Nanobody variants against a bacterial DUF4258 protein

The target was a bacterial protein containing a DUF4258 domain. The site comprised strands flanked by a helix and loops. Nothing was tested at the bench: all structures and effects on binding were computed.

Target sequence: MQYFFSEHVFRRMAERSFSPNTIKEVIQNGKTIKEYPDDTPYPSRLILGYDGNRPIHVVSAYDQDDDMEYIITVYEPDTQLWTSDFTKRRN

Starting nanobody: QLQLVESGGGLVQAGGSMRLSCAASRNIDYMSVGWHRQAPGKQRELVAKILFGLADYADSVKGRFTISRDNTKNTVYLQMNSLKVEDTAVYYCAAEDFEEDRTYWGQGTQVTVSS

Structure prediction before any mutation:
């Protein structure tokens, strides 16, 4: 498994104090809460994980041919926009 | 809000070239941006999509069209070469914002390829 961290993700990591290992751990062990199997160039998914008590959403696209995760964005879900378990968007 | 404005469409003869531009009102560097087209009486179809530097194309345009982006200008381009009459359509720019789980659309630009 290889990981691509975009310039955007590096900025979010610096601004919000996310480590690369935390993001990788979320991708490997987190809960997939939404899937986009028809996304191009690669299928993507939204993954919920935690850094201690801090909820984290990671959006990643997976290239199965090269075994590569392209990390699109990372953020802490806003409790006003997400349900209390952070798995569904409030309408 | 994100606004997308397409430009560069018009009339061109078969075998010619044309470049479409999609200008965004704010930073789109983390978004997947694509061009779709809709010919009269047909369903809208994806033409090309770019995520970071990774591009993907519909089979019908591979080798003729090139999608690119300039994040300093918040702009995505579609270079269309070797145009065919069947490329005639309204071309729409779309940006997928993965953080908002929302797709933004432009209002479209007409491309007409005459034989």
């Amino acid at each position: 498994m290889q990981y691509f961290f975009s310039e955007h993700v590096f900025r979010r990591m610096a601004e919000r104090s996310f480590s690369p290992n935390t993001i990788k751990e979320v991708i490997q062990n987190g809960k997939t809460i939404k899937e986009y199997p028809d996304d191009t160039p690669y299928p993507s998914r939204l993954i919920l994980g935690y850094d201690g008590n801090r909820p984290i959403h990671v959006v990643s696209a997976y290239d199965q041919d090269d075994d590569m995760e392209y990390i699109i964005t990372v953020y802490e879900p806003d409790t006003q926009l997400w349900t209390s378990d952070f798995t569904k968007r409030r309408n | 809000q994100l606004q997308l404005v397409e430009s560069g469409g018009g009339l061109v003869q078969a075998g010619g070239s044309m470049r479409l531009s999609c200008a965004a009102s704010r930073n789109i560097d983390y978004m997947s941006v694509g061009w779709h087209r809709q010919a009269p009486g047909k369903q809208r179809e994806l033409v090309a999509k770019i995520l970071f530097g990774l591009a993907d194309y519909a089979d019908s345009v591979k080798g003729r069209f090139t999608i690119s982006r300039d994040n300093t200008k918040n702009t995505v381009y579609l270079q269309m070469n070797s145009l065919k009459v069947e490329d005639t359509a309204v071309y729409y720019c779309a940006a997928e914002d993965f953080e908002e789980d929302r797709t933004y659309w432009g209002q479209g630009t007409q491309v007409t390829v005459s034989s």

Residues are numbered sequentially along each chain, not by an antibody scheme. Each step edited the running best, initially the starting nanobody, and was compared with it. Edits were carried forward only where stated.

Step 1 put tryptophan in place of Leu54 in CDR2 and isoleucine in place of Asp101 in CDR3, and underperformed in silico. Leu54 had rested against target Pro41, Tyr42 and Tyr70, while Asp101 had a salt bridge to target Lys34 and a hydrogen bond to Tyr36. The variant could not be placed reliably, so its contacts were unknown.

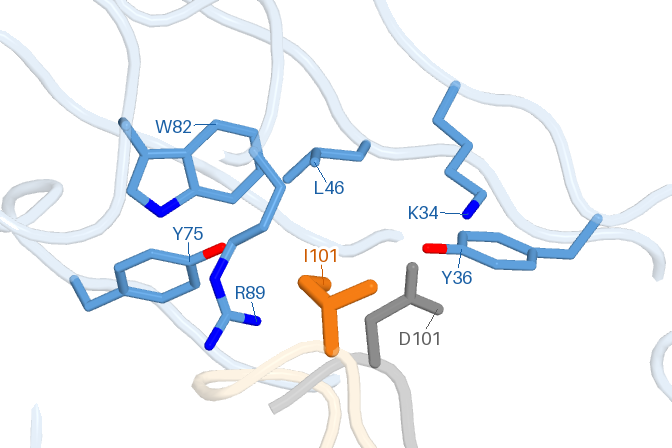
Isoleucine in place of Asp101, with the old side chain gray, the new one orange and target residues, including Lys34 and Tyr36, blue. Throughout, dashed lines are the polar contacts of just the one model drawn; the text goes by what most predictions agree on, which may be fewer bonds.

In step 2, phenylalanine in place of Tyr30 in CDR1 and tyrosine in place of Phe98 in CDR3 were predicted to strengthen binding, and both were kept. Either ring at 30 met target His8. Tyr98 retained target Val59 and Ile72, reached Tyr36 and hydrogen-bonded to Asp39. Its hydroxyl plausibly suited the polar edge of this hydrophobic patch, although binder Asp101 lost its hydrogen bond.

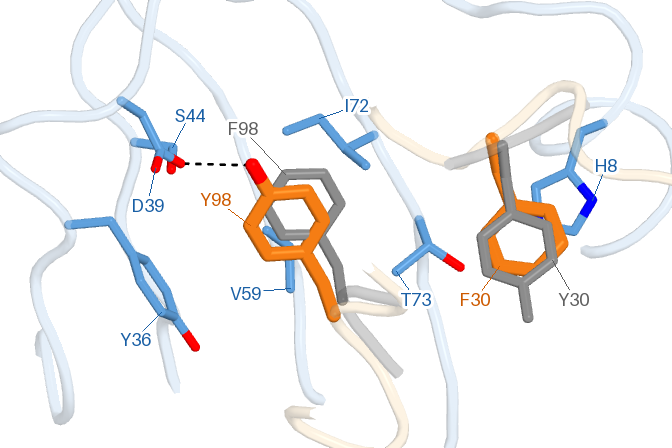
Phenylalanine in place of Tyr30 and tyrosine in place of Phe98, with target His8, Tyr36 and Asp39.

Serine in place of Phe30 and arginine in place of Glu99 in CDR3, step 3, were expected to hurt. Serine only grazed target His8. Glu99 had formed a salt bridge with target Arg12 and a hydrogen bond with Thr73; arginine lost both and sat near target Arg16, probably repelled by it.

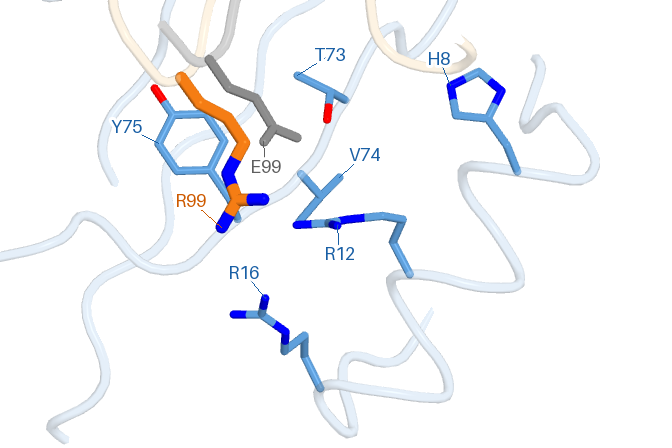
Arginine in place of Glu99, with target Arg12, Arg16 and Tyr75.

Step 4, lysine in place of Ser32 in CDR1 and threonine in place of Tyr98, was inferior by the score. Where serine had made little contact, lysine paired with target Asp39 and hydrogen-bonded to Ser44. Threonine, however, kept only target Val59, so the new polar contacts may not have repaid the missing ring.

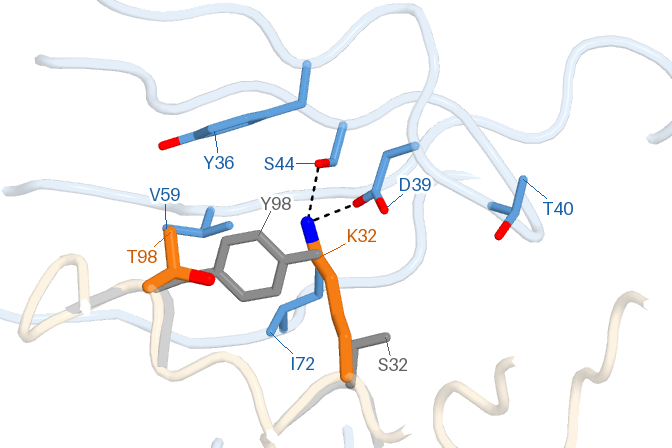
Lysine in place of Ser32 and threonine in place of Tyr98, with target Asp39, Ser44 and Val59.

Step 5 tried leucine in place of Phe52 in CDR2 and glutamine in place of Glu99, and was predicted to weaken binding greatly. Phe52 had covered a patch around target Phe4 and Ile72, and glutamine lacked the charge that had paired with target Arg12. No dependable complex emerged to show what changed.

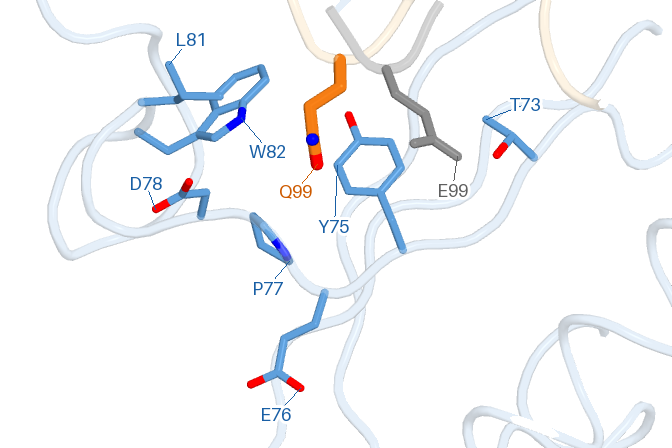
Glutamine in place of Glu99, with target Thr73 and Tyr75.

With glutamine in place of Lys49 and tyrosine in place of Leu54, both in CDR2, step 6 underperformed badly in silico. Position 49 still just brushed target Thr40. Tyrosine kept leucine's partners and added a hydrogen bond to target Tyr70, so the contacts did not explain the drop.

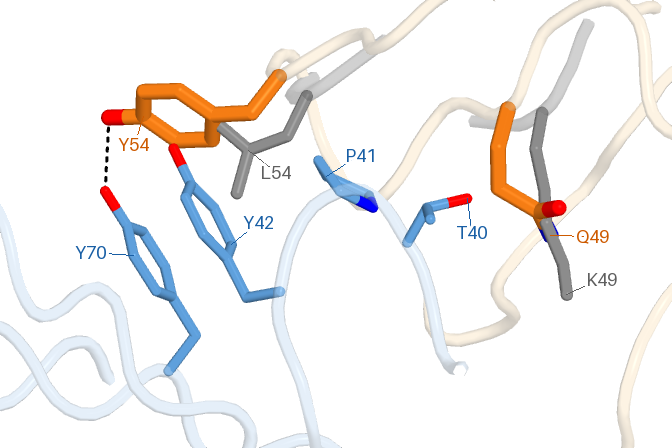
Glutamine in place of Lys49 and tyrosine in place of Leu54, with target Thr40 and Tyr70.

In step 7, lysine in place of Leu51 in CDR2 and leucine in place of Tyr98 were expected to hurt severely. Both old side chains had leaned on target Ile72. A charge on that nonpolar surface and the loss of tyrosine's hydrogen bond could each have been costly, but the variant's placement was uncertain.

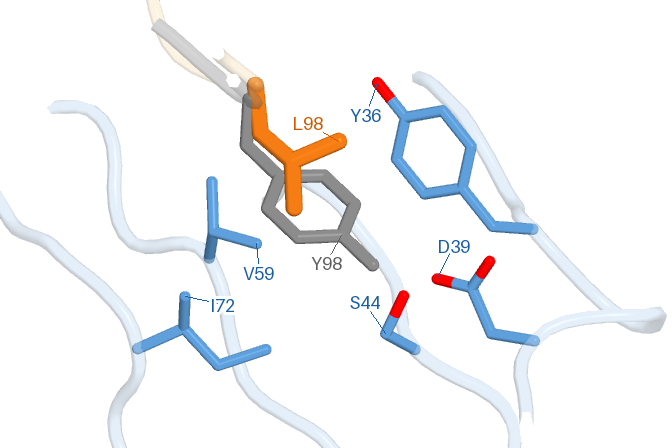
Leucine in place of Tyr98, with target Asp39, Val59 and Ile72.

Leucine in place of Asp29 in CDR1 and histidine in place of Glu99 made step 8 far inferior by the score. Asp29 had only skimmed target His8, whereas Glu99 had engaged target Arg12, Thr73 and Tyr75. Losing glutamate seemed the likelier cause, though there was no trustworthy structure to check.

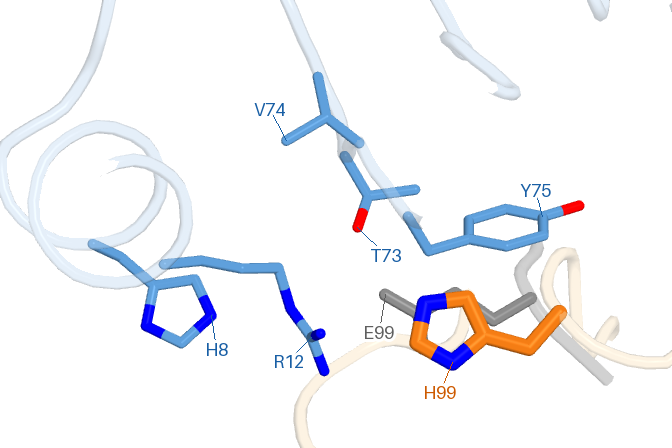
Histidine in place of Glu99, with target Arg12, Thr73 and Tyr75.

Step 9 put arginine in place of Ser32 and phenylalanine in place of Tyr98, and was predicted to weaken binding sharply. Arginine gained a salt bridge to target Asp39, while phenylalanine held target Val59 and Ile72 but lost Tyr36 and Asp39. Again, a positive charge at 32 appeared to be no substitute for Tyr98.

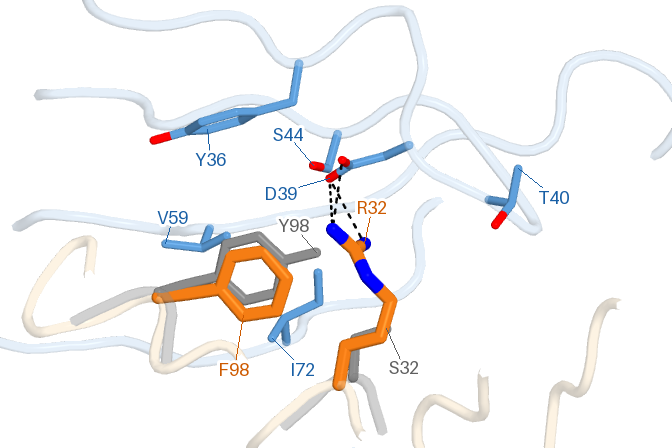
Arginine in place of Ser32 and phenylalanine in place of Tyr98, with target Tyr36 and Asp39.

Tyrosine in place of Phe30 and threonine in place of Glu100 in CDR3 left step 10 about level by the score. The ring at 30 stayed against target His8, and position 100 remained at the fringe, near target Arg89. Binder Asp101 regained its hydrogen bond to target Tyr36, to no evident benefit.

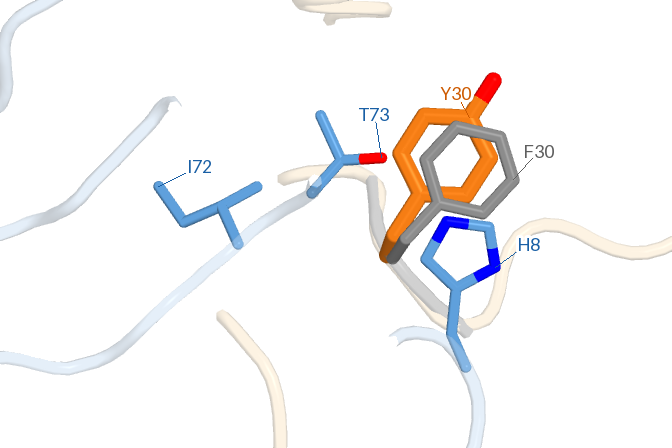
Tyrosine in place of Phe30, with target His8, Ile72 and Thr73.

Step 11 combined tyrosine in place of Phe30 with phenylalanine in place of Glu96 in CDR3, and far outperformed the running best in silico. Both were kept. Glu96 had sat near the like charge of target Asp39; phenylalanine instead lay against target Tyr36, and binder Lys49 now paired with Asp39. Tyr30 added contact with target Thr73. Given step 10, trading repulsion for aromatic contact at 96 probably mattered more.

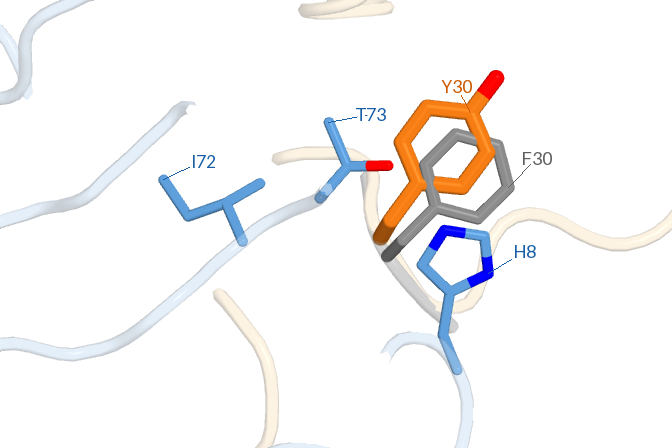
Tyrosine in place of Phe30, with target His8, Ile72 and Thr73.

In step 12, glutamate in place of Asn27 in CDR1 and tryptophan in place of Phe96 were expected to make little difference. Glutamate turned a glancing contact with target Arg11 into a salt bridge, and tryptophan touched target Asp39 as well as Tyr36. The added contacts brought no clear net gain.

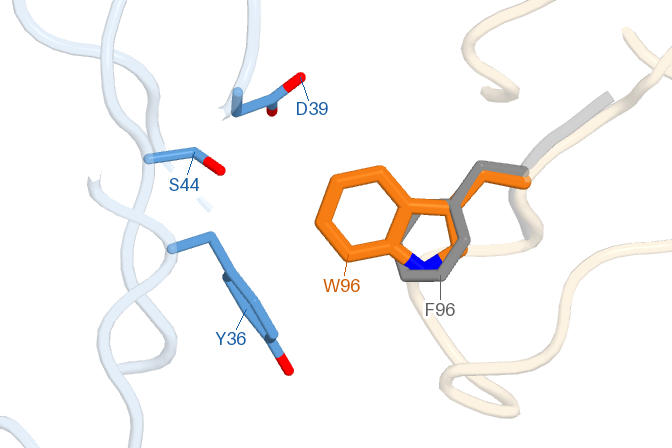
Tryptophan in place of Phe96, with target Tyr36 and Asp39.

Step 13, leucine in place of Phe52 and valine in place of Gly53 in CDR2, was superior by the score and became the running best. Leucine kept target Phe4 and Ile72 and exchanged Ser6 for Tyr70. Valine reached target Phe4, where glycine had made no lasting contact. Together they may have fitted this hydrophobic surface better. Binder Asp56 also gained a hydrogen bond to target Thr40, while the nanobody lost the Lys49 salt bridge and the Asp101 hydrogen bond.

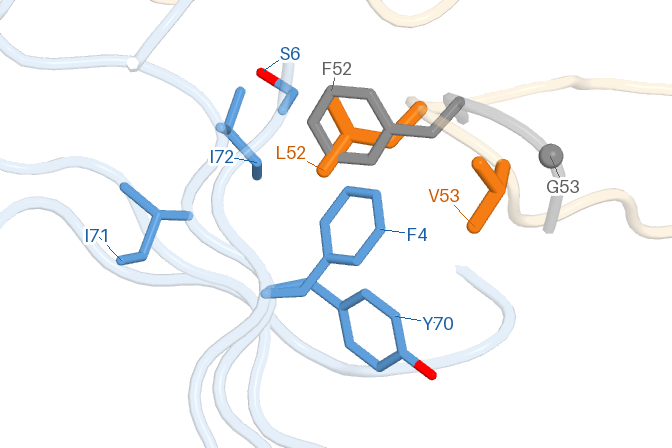
Leucine in place of Phe52 and valine in place of Gly53, with target Phe4, Tyr70 and Ile72.

Phenylalanine in place of Leu52 and asparagine in place of Phe96, step 14, were expected to hurt greatly. Asparagine gave up target Tyr36 and found no stable partner. Phe52 met target Phe4, but binder Val53 no longer did, perhaps crowded out by the larger ring.

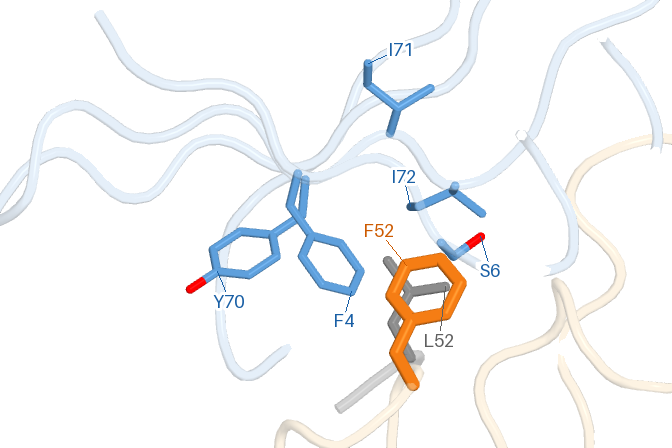
Phenylalanine in place of Leu52, with target Phe4, Ser6 and Ile72.

Step 15 used tryptophan in place of Asn27 and leucine in place of Tyr98, and underperformed by a wide margin in silico. Tryptophan made fuller contact with target Arg11. Leucine retained target Val59 and Ile72 but lost Tyr36 and the hydrogen bond to Asp39, suggesting that hydrophobic contact alone was insufficient there.

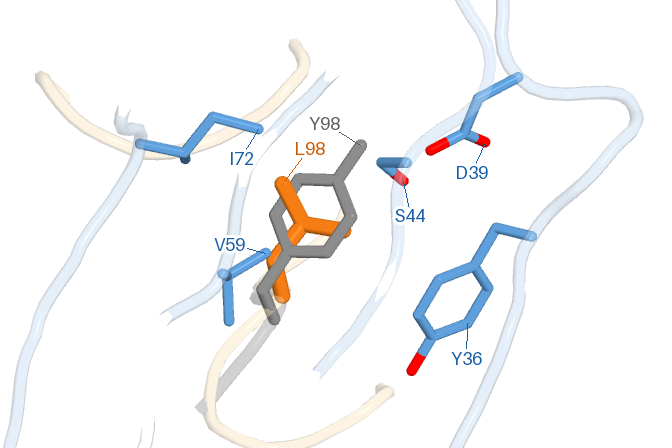
Leucine in place of Tyr98, with target Tyr36, Asp39 and Val59.

With glutamine in place of both Asn27 and Tyr30, step 16 was inferior by the score. Position 27 still scarcely reached target Arg11. Gln30 kept target His8 but lost Ile72 and Thr73, which a broad ring presumably spanned more easily.

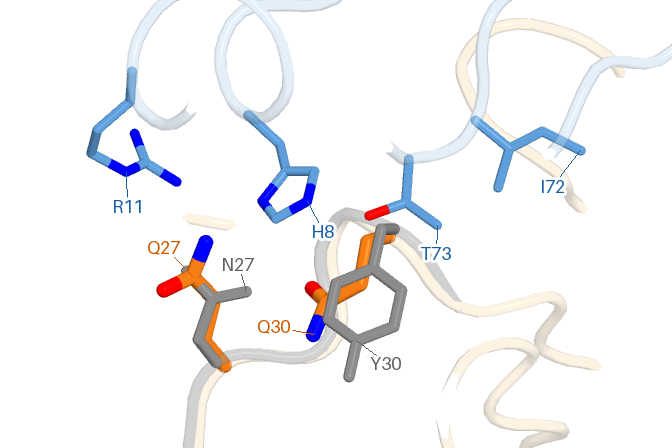
Glutamine in place of Asn27 and Tyr30, with target His8, Arg11 and Thr73.

In step 17, phenylalanine in place of Leu52 and asparagine in place of Asp101 were predicted to weaken binding markedly. Asparagine traded the salt bridge with target Lys34 for a hydrogen bond to Tyr36. As in step 14, binder Val53 lost target Phe4 and binder Asp56 its hydrogen bond, hinting that Phe52 unsettled this version of the loop.

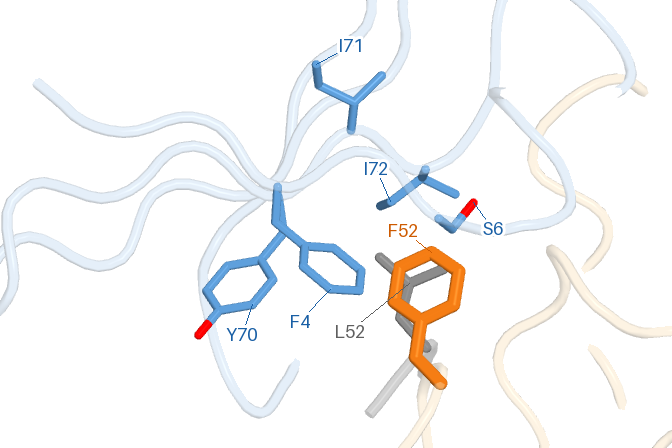
Phenylalanine in place of Leu52, with target Phe4, Ser6 and Ile72.

Step 18, methionine in place of Leu52 and leucine in place of Tyr98, was far inferior by the score. Methionine kept the old partners and added target Ser6 and Ile71. Leu98 held target Tyr36, Val59 and Ile72 but not Asp39, again pointing to the missing hydrogen bond, though methionine may have contributed.

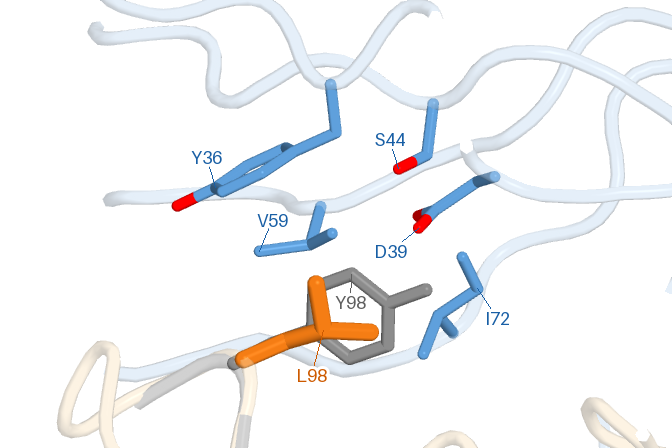
Leucine in place of Tyr98, with target Tyr36, Asp39 and Ile72.

Step 19 put proline in place of Tyr30 and arginine in place of Leu54, and was expected to hurt. Proline retained only target His8. Arginine formed a salt bridge with target Asp63 but left Tyr42 and Tyr70, and binder Val53 came off target Phe4. The lost packing seemingly outweighed the new charge pair.

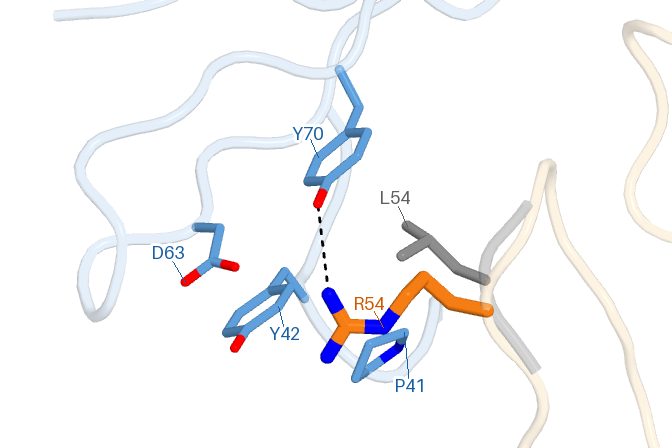
Arginine in place of Leu54, with target Tyr42, Asp63 and Tyr70.

The best design overall came from step 13 and far outperformed the start in silico, with a confidently predicted interface. It differed from the start by Leu52, Val53, Phe96 and Tyr98, position 30 having returned to tyrosine.

Final nanobody: QLQLVESGGGLVQAGGSMRLSCAASRNIDYMSVGWHRQAPGKQRELVAKILLVLADYADSVKGRFTISRDNTKNTVYLQMNSLKVEDTAVYYCAAFDYEEDRTYWGQGTQVTVSS

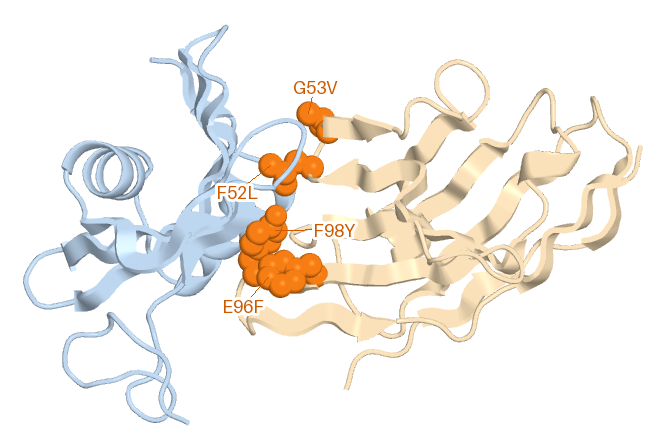
The final complex, with the target pale blue, the nanobody pale orange and side chains that differ from the start as orange spheres.

Because edits came in pairs, single-position preferences remained inferences. In CDR3, the predictions favored tyrosine at 98, covering target Val59 and Ile72 while hydrogen-bonding to Asp39, and an aromatic ring at 96 against target Tyr36. They also favored acids at 99 and 101, facing target Arg12 and Lys34. Elsewhere they preferred an aromatic residue at 30 beside target His8, and the binder's aliphatic run of Leu51, Leu52, Val53 and Leu54 across target Phe4, Tyr70 and Ile72. The things to avoid were an acid at 96, a positive charge at 99, phenylalanine at 52 next to Val53, and new salt bridges bought at the cost of existing packing.